# Fitting a nanobody to a DUF5666 domain

How does a protein grip a surface that is both greasy and charged? The target, a DUF5666 domain-containing protein from Streptomyces sp. t39, offers strands bearing valine and isoleucine among arginines, beside an arginine-rich helical stretch. A binder must cover the hydrocarbon without stranding polar groups away from water.

Target sequence: MAVVHLGHHQAPAVGTTIDRVHAGATVSATVTLRSIRPTHSGRAAGVVTALAGGKSTIVTFSADAYRRHARILTPGTRLIVRGQVTDIDRQRVLDVRAAVEVTV

Starting nanobody: EVQLQESGGGLVQAGGSLRLSCAASGSISSAYAMGWYRQAPGKQREVVAVILRDGDILYVDSVKGRFTISRDNAKNTVYLQMNSLKPEDTAVYYCNVLYDVITGYQEWGKGTLVTVSS

Predicted structure:
């Protein structure tokens, strides 16, 4: 089960860019999926790391986004993700709307 | 079912341009995603550019600012404009259309070779 951790004004970033992006902004990044688990109501949460830098960030998926992408959301998979930066309980996360595999 | 045919590949000097086309034998308007992948000798096939049904576009970092993907739904065709080509862009380029993300139903073209000489 993925747990969204409550950090004190610190959000993991996909590289260094997510913590410098205003909440509400849409971004794309190349990442490696490190973990993924269902949370509630069909939603999911996970952890990704940027290929450069190795920094991690929390990603979230709506139920619809998780259902659409579940086939490719396997830990270890390299993805390009696109989503909206949001704050959940004062932690900056990336709410993923779309993902594609880098290698097929 | 649906067949994809790439065209536009060839030999080009570094700094040059090529335009790839991928004609589909059926509709692409309902596809979840369509795009271009490439495979260099001895390497895995990797994403280059993808356009989503809602119009969002994803590029691999190495081609951003140099390559542009587009589509023409009326002609069932997807394009890749490749500018400022580099020798590392040398690969077989494949067109892909992903129709159903849940089942994974998708179609691949046979590929078109792009060779960039220094």
């Amino acid at each position: 089960m993925a747990v969204v951790h409550l950090g004190h004004h610190q959000a993991p970033a996909v590289g260094t860019t997510i913590d410098r992006v205003h909440a509400g902004a849409t971004v794309s990044a190349t990442v490696t999926l490190r973990s993924i688990r269902p949370t509630h109501s069909g939603r999911a949460a996970g952890v990704v790391t940027a290929l450069a830098g190795g920094k991690s960030t929390i990603v979230t998926f709506s139920a619809d986004a998780y259902r659409r992408h579940a086939r490719i959301l396997t830990p270890g998979t390299r993805l390009i993700v696109r989503g909206q930066v949001t704050d959940i309980d004062r932690q900056r996360v990336l709410d993923v709307r779309a993902a594609v595999e880098v290698t097929v | 079912e649906v067949q994809l045919q790439e065209s536009g590949g060839g030999l080009v000097q570094a700094g040059g341009s090529l335009r790839l086309s991928c004609a589909a034998s059926g509709s692409i308007s309902s596809a979840y995603a369509m795009g271009w992948y490439r495979q260099a000798p001895g390497k895995q096939r990797e994403v280059v550019a993808v356009i989503l049904r809602d119009g969002d576009i994803l590029y691999v970092d190495s081609v951003k600012g140099r390559f542009t993907i587009s589509r023409d739904n009326a002609k069932n065709t997807v394009y890749l404009q490749m500018n400022s080509l580099k020798p590392e862009d040398t690969a077989v380029y494949y067109c892909n259309v992903l129709y159903d993300v849940i089942t994974g139903y998708q179609e691949w073209g046979k590929g078109t070779l792009v060779t960039v000489s220094s």

Residues are numbered sequentially along each chain, without an antibody numbering scheme. All structures and outcomes here come from computation, and none has been measured. Each mutant is compared with the parent sequence, meaning the best design so far.

## Serine in place of Ala33, threonine in place of Ile57

What do two new hydroxyls do, one in CDR1 and one in CDR2? The mutant is predicted to bind better. Position 33 has no lasting target contact before or after, and Thr57 only grazes the target's Arg82, which Ile57 does not reach. These contacts leave the gain unexplained. Both substitutions enter the parent sequence.

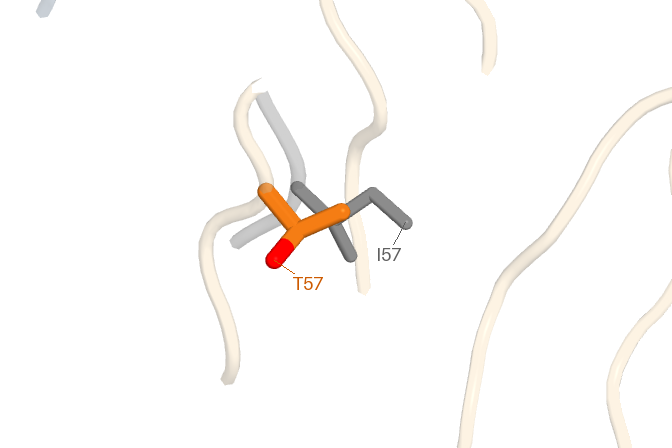
Threonine in place of Ile57, with no target residue near enough to draw; close-ups show old side chains gray, new ones orange and target residues blue. Here and below, any dashes link polar atoms that lie close in one sampled model; the text follows the consensus of the predictions, so the two can differ.

## Phenylalanine in place of Val101

Does an aromatic ring help in CDR3? Predicted binding is about the same. Valine rests against the target's Arg68; phenylalanine also reaches His69 and Ile72, and its backbone hydrogen-bonds to Arg71. Touching more of the target brings no clear benefit, and valine stays.

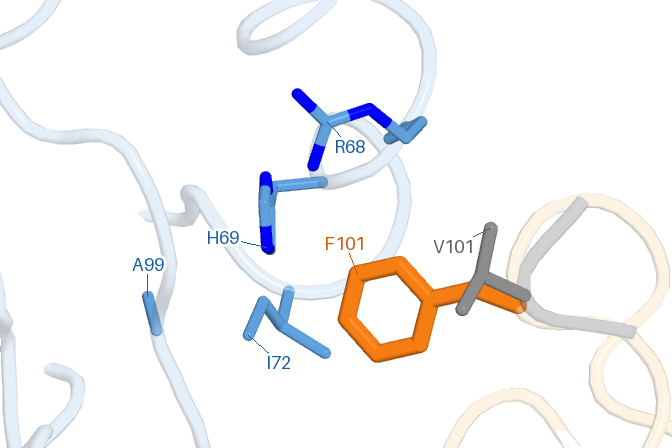
Phenylalanine in place of Val101, with the target's Arg68, His69, Ile72 and Ala99.

## Aspartate in place of Tyr32, tryptophan in place of Ile102

How does the helix receive an acid and a large ring? This mutant is predicted to bind far worse. In the parent sequence, Tyr32 of CDR1 hydrogen-bonds to the target's His69, and Ile102 of CDR3 leans on its Arg67. The mutant has no reliable binding pose, so neither substitution can be singled out, and both are dropped.

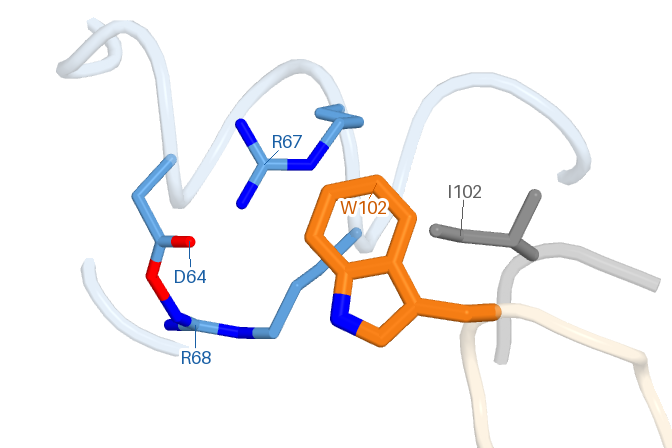
Tryptophan in place of Ile102, overlaid on the parent's pose near the target's Asp64, Arg67 and Arg68.

## Isoleucine in place of Val50

Can one extra carbon in CDR2 matter? The computed binding is far worse. Val50 makes a hydrophobic contact with the target's Val100, whereas the mutant cannot be placed with confidence. The contacts do not explain so large an effect from so conservative a change. Valine is kept.

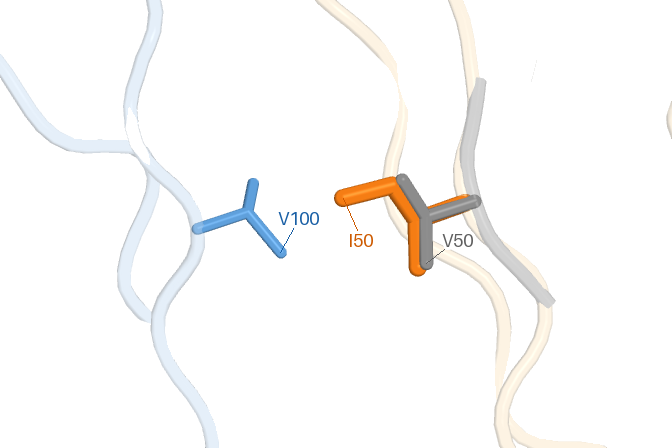
Isoleucine in place of Val50, overlaid on the parent's pose beside the target's Val100.

## Asparagine in place of Leu52, proline in place of Leu58

What happens when CDR2 gives up two leucines? Binding is predicted to be far worse. Leu52 only brushes the target's Ala98, but Leu58 lies against Ile80 and Arg82. No convincing complex emerges for the mutant. Lost hydrophobic cover or a backbone distorted by proline could be responsible, and both leucines remain.

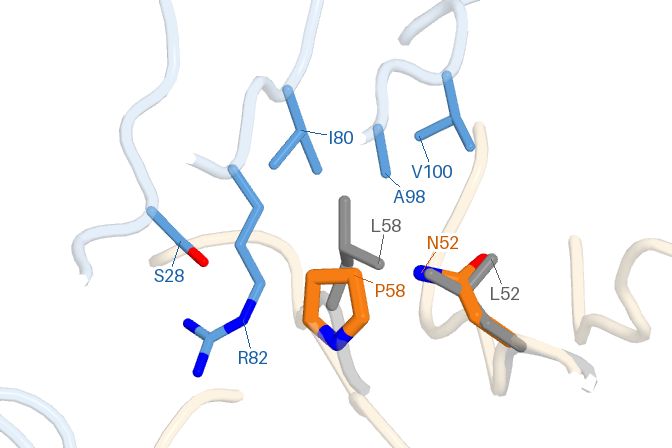
Asparagine and proline in place of Leu52 and Leu58, overlaid on the parent's pose near the target's Ser28, Ile80, Arg82, Ala98 and Val100.

## Threonine in place of Ile102

Does this CDR3 position prefer hydrocarbon or a hydroxyl? With threonine, the nanobody is predicted to bind far better. Isoleucine simply rests on the target's Arg67. Threonine hydrogen-bonds to the backbone of Arg68 through both its side chain and its own backbone, which also bonds to Arg71.

Elsewhere, the binder's Tyr32 settles against the target's His69 and bonds to the Ala99 backbone, while the binder's Glu46 forms a salt bridge with the target's Arg78. A polar, uncharged side chain probably suits the helix's exposed backbone groups and helps seat the loop. Thr102 joins the parent sequence.

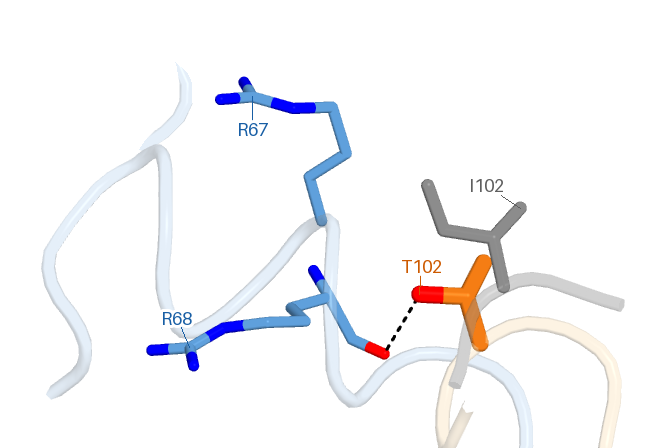
Threonine in place of Ile102, with the target's Arg67 and Arg68.

## Isoleucine in place of Tyr59, leucine in place of Gly104

Do aliphatic side chains pay at the margins of CDR2 and CDR3? The pair is predicted to bind far worse. Either residue at 59 just skims the target's Ile80. Leu104 presses on the target's Arg71, which glycine hardly reaches, and the binder's Val101 loses its backbone bond to that arginine. Leucine may displace the loop, though its effect is not isolated. Neither substitution is kept.

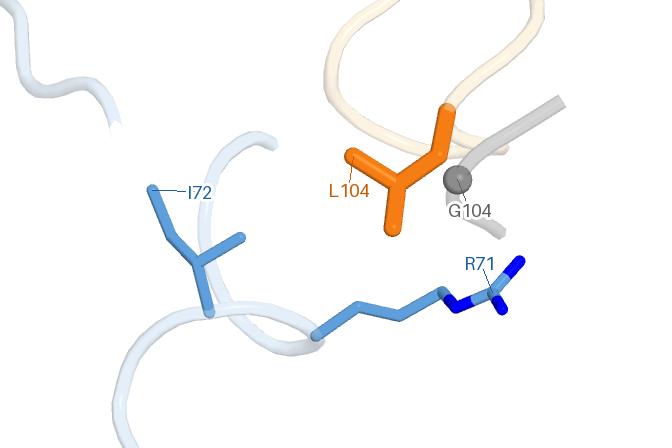
Leucine in place of Gly104, with the target's Arg71 and Ile72.

## Glutamate in place of Tyr59, glutamine in place of Val101

What do two polar side chains offer? The modelled binding hardly changes. Glu59, like tyrosine, scarcely meets the target's Ile80. Gln101 keeps valine's contacts and adds hydrogen bonds to the target's Arg71 and Ala99 backbone, but the binder's Thr102 loses its bond to Arg71 and its side-chain bond to Arg68. Gains and losses may cancel. The parent sequence stands.

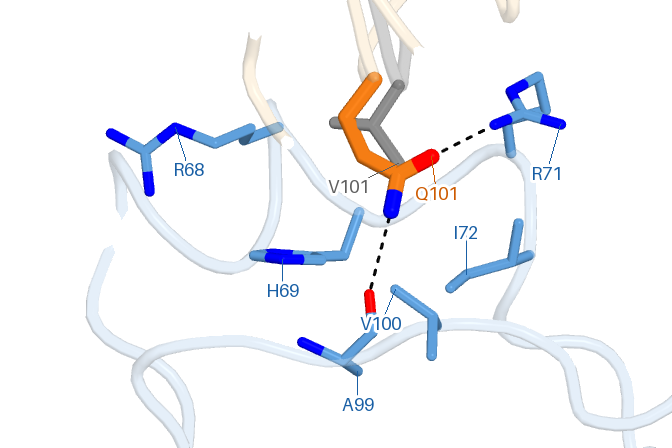
Glutamine in place of Val101, with the target's Arg68, His69, Arg71, Ile72, Ala99 and Val100.

## Tryptophan in place of Tyr32, phenylalanine in place of Tyr99

Can two tyrosines be traded for other aromatics? The prediction is for worse binding. Trp32 lies on the target's Arg68, giving up tyrosine's bonds to His69 and Ala99, and the binder's Glu46 loses its salt bridge. Position 99, in CDR3, has no steady target contact either way, but could influence loop shape. The cause stays unresolved, and both tyrosines remain.

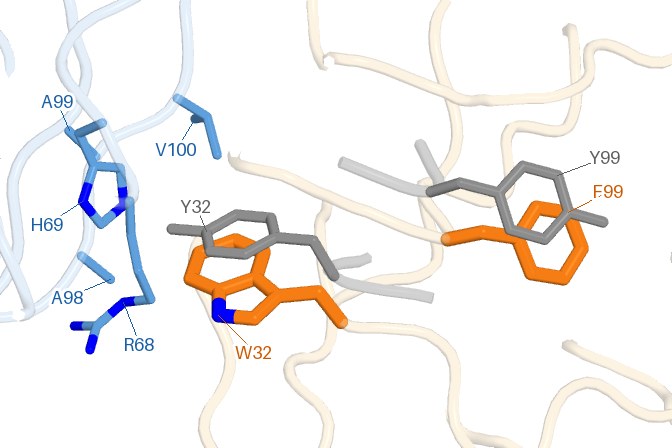
Tryptophan in place of Tyr32 and phenylalanine in place of Tyr99, with the target's Arg68, His69, Ala98, Ala99 and Val100.

## Isoleucine in place of Val50, tyrosine in place of Val101

How does Ile50 fare alongside a larger residue at 101? This combination is predicted to bind worse. Isoleucine now sits on the target's Val100 as valine does, so it can fit. Tyr101 adds contact with the target's Ile72 and a bond to the Ala99 backbone, while the binder's Tyr32 loses its own bond there and its packing on His69. The tyrosines may compete, although Ile50 is also suspect. Both substitutions are set aside.

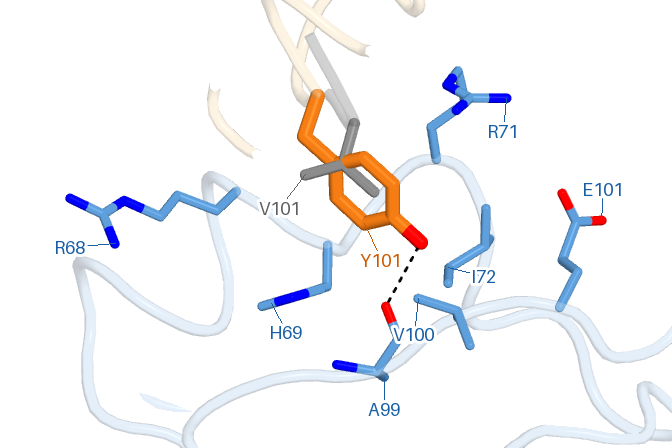
Tyrosine in place of Val101, with the target's Arg68, His69, Arg71, Ile72, Ala99, Val100 and Glu101.

## Proline in place of Val101

What does stiffening CDR3 do? Binding is expected to be much the same. Proline keeps valine's contact with the target's Arg68 but not those with His69 and Arg71. The binder's Tyr32 loses some contacts, while its Arg45 gains packing on the target's Val104. Rigidity may offset the losses. Valine stays in the parent sequence.

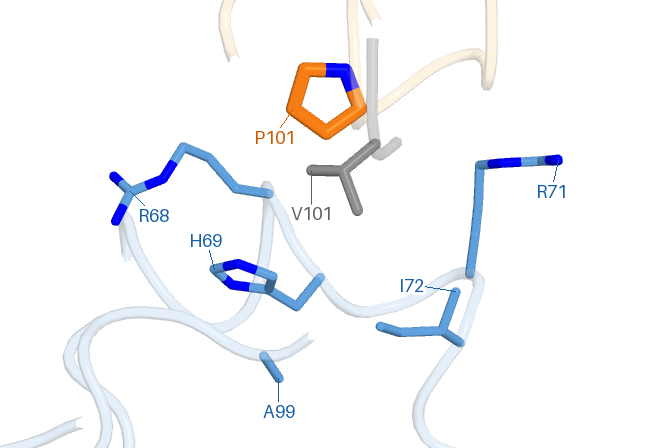
Proline in place of Val101, with the target's Arg68, His69, Arg71, Ile72 and Ala99.

## Valine in place of Tyr32, aspartate in place of Thr102

Will a small hydrophobe and an acid serve beside the basic helix? The mutant is predicted to bind far worse. Tyr32 and Thr102 together supply hydrogen bonds to the target's Arg68, His69, Arg71 and Ala99, and without them no dependable pose is found. Removing both anchors may be too much, though their shares are unknown. Neither substitution is retained.

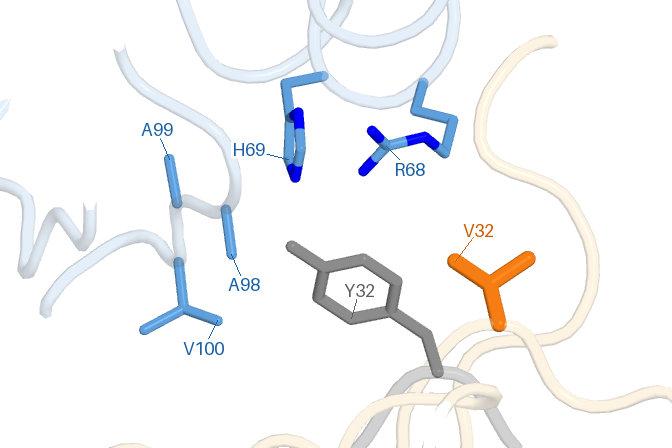
Valine in place of Tyr32, with the target's Arg68, His69, Ala98, Ala99 and Val100.

## Tryptophan in place of Tyr32, proline in place of Val101

What do these two substitutions do together? The nanobody is predicted to bind better. Trp32 trades tyrosine's His69 and Ala99 contacts for the target's Arg68. Pro101 also rests on Arg68 and keeps the backbone bond to Arg71. The binder's Arg45 and Leu52 gain packing on the target's Val104 and Ala98, respectively, although Glu46's salt bridge and Thr102's side-chain bond disappear.

Proline alone is neutral, and tryptophan paired with Phe99 loses ground, so context appears to matter. The two rings may complement each other around the arginine's long side chain. Both enter the parent sequence.

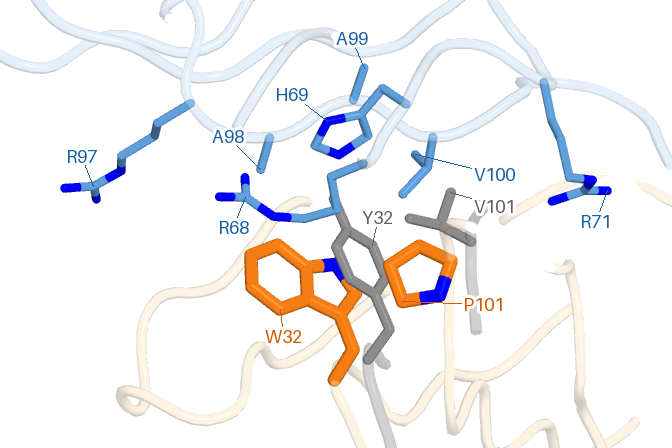
Tryptophan and proline in place of Tyr32 and Val101, with the target's Arg68, His69, Arg71, Arg97, Ala98, Ala99 and Val100.

## Aspartate in place of Leu58

Can CDR2 use another acid near the target's Arg82? Predicted binding becomes far worse. Leucine covers both that arginine and Ile80, whereas the aspartate mutant has no trustworthy pose. A short, charged side chain is probably poor cover for this hydrocarbon, consistent with the earlier mutant lacking Leu58. Leucine stays.

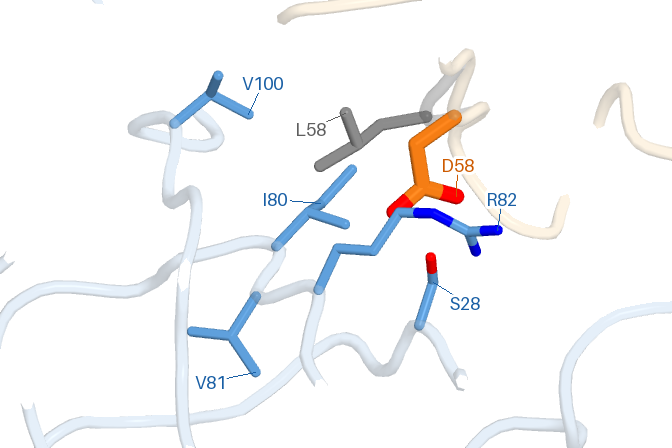
Aspartate in place of Leu58, overlaid on the parent's pose near the target's Ser28, Ile80, Val81, Arg82 and Val100.

## Arginine in place of Tyr59, glutamate in place of Thr102

How do two new charges fare? The pair is predicted to bind worse. Arg59 stays as peripheral to the target's Ile80 as tyrosine. Thr102 only lightly touches the helix in this parent, while glutamate packs against the target's Arg67, forms a salt bridge with it and bonds backbone to backbone with Arg68. Stripping water from the acid may cost more than it returns, or Arg59 may be unfavorable. Both are discarded.

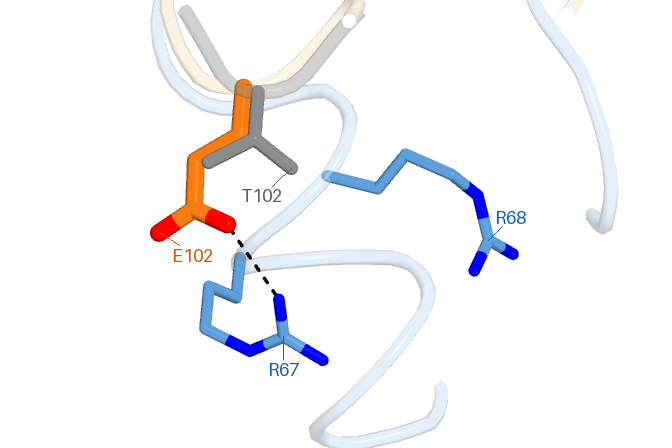
Glutamate in place of Thr102, with the target's Arg67 and Arg68.

## Histidine in place of Thr102

Would a polar ring suit position 102? The computed binding is about level. Replacing threonine's light contacts, histidine rests on the target's Arg67, hydrogen-bonds to its backbone and makes a backbone bond with Arg68. Another polar, largely uncharged residue seems acceptable, but threonine is kept.

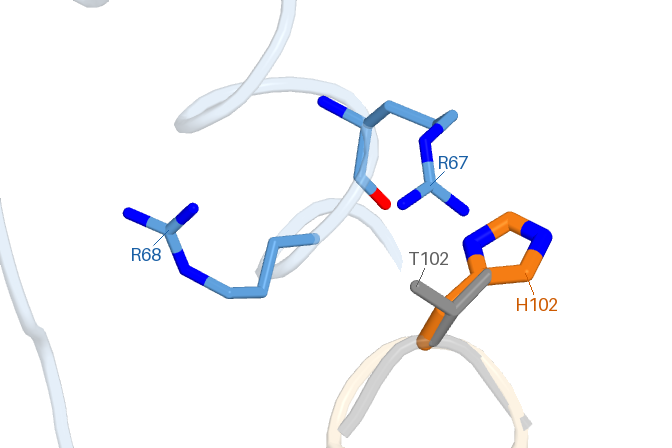
Histidine in place of Thr102, with the target's Arg67 and Arg68.

## What this target asks of a binder

The best design carries Trp32, Ser33, Thr57, Pro101 and Thr102. It has a confidently modelled interface and is predicted to bind far better than the starting nanobody.

Final sequence: EVQLQESGGGLVQAGGSLRLSCAASGSISSAWSMGWYRQAPGKQREVVAVILRDGDTLYVDSVKGRFTISRDNAKNTVYLQMNSLKPEDTAVYYCNVLYDPTTGYQEWGKGTLVTVSS

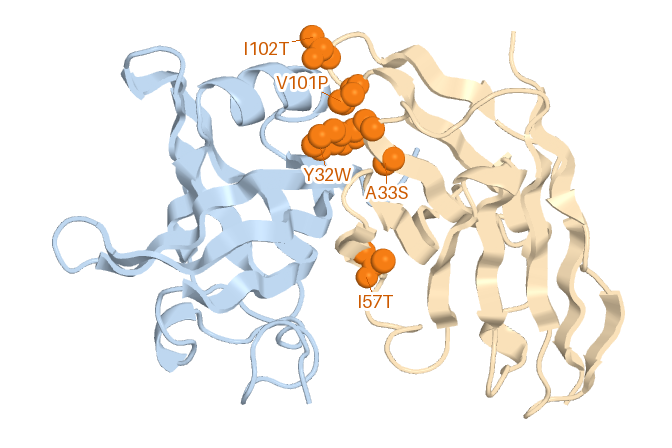
The final complex, with the target pale blue, the binder pale orange and side chains that differ from the start as orange spheres.

Along the strands, the predictions favor hydrophobic cover: the binder's Val50 on the target's Val100, Leu52 on Ala98, and Leu58 on Ile80 and Arg82, with the binder's Asp56 supplying the salt bridge to Arg82. The framework, never varied here, holds the target's tail. Its Val47 and Arg45 make backbone bonds with the target's Val102 and Val104, supported by packing from Tyr37, Gln44 and Trp108.

At the helix, the predictions favor a large aromatic at binder position 32, best as tryptophan paired with Pro101 against the target's Arg68, and a polar, uncharged residue at 102. Position 101 otherwise tolerates varied side chains.

They argue against aspartate at 58 and isoleucine at 50 and, less certainly because the substitutions come in pairs, against small residues at 32, acids at 102 and bulk at 104. Despite the target's many arginines, no mutant with an added acid is predicted to bind better.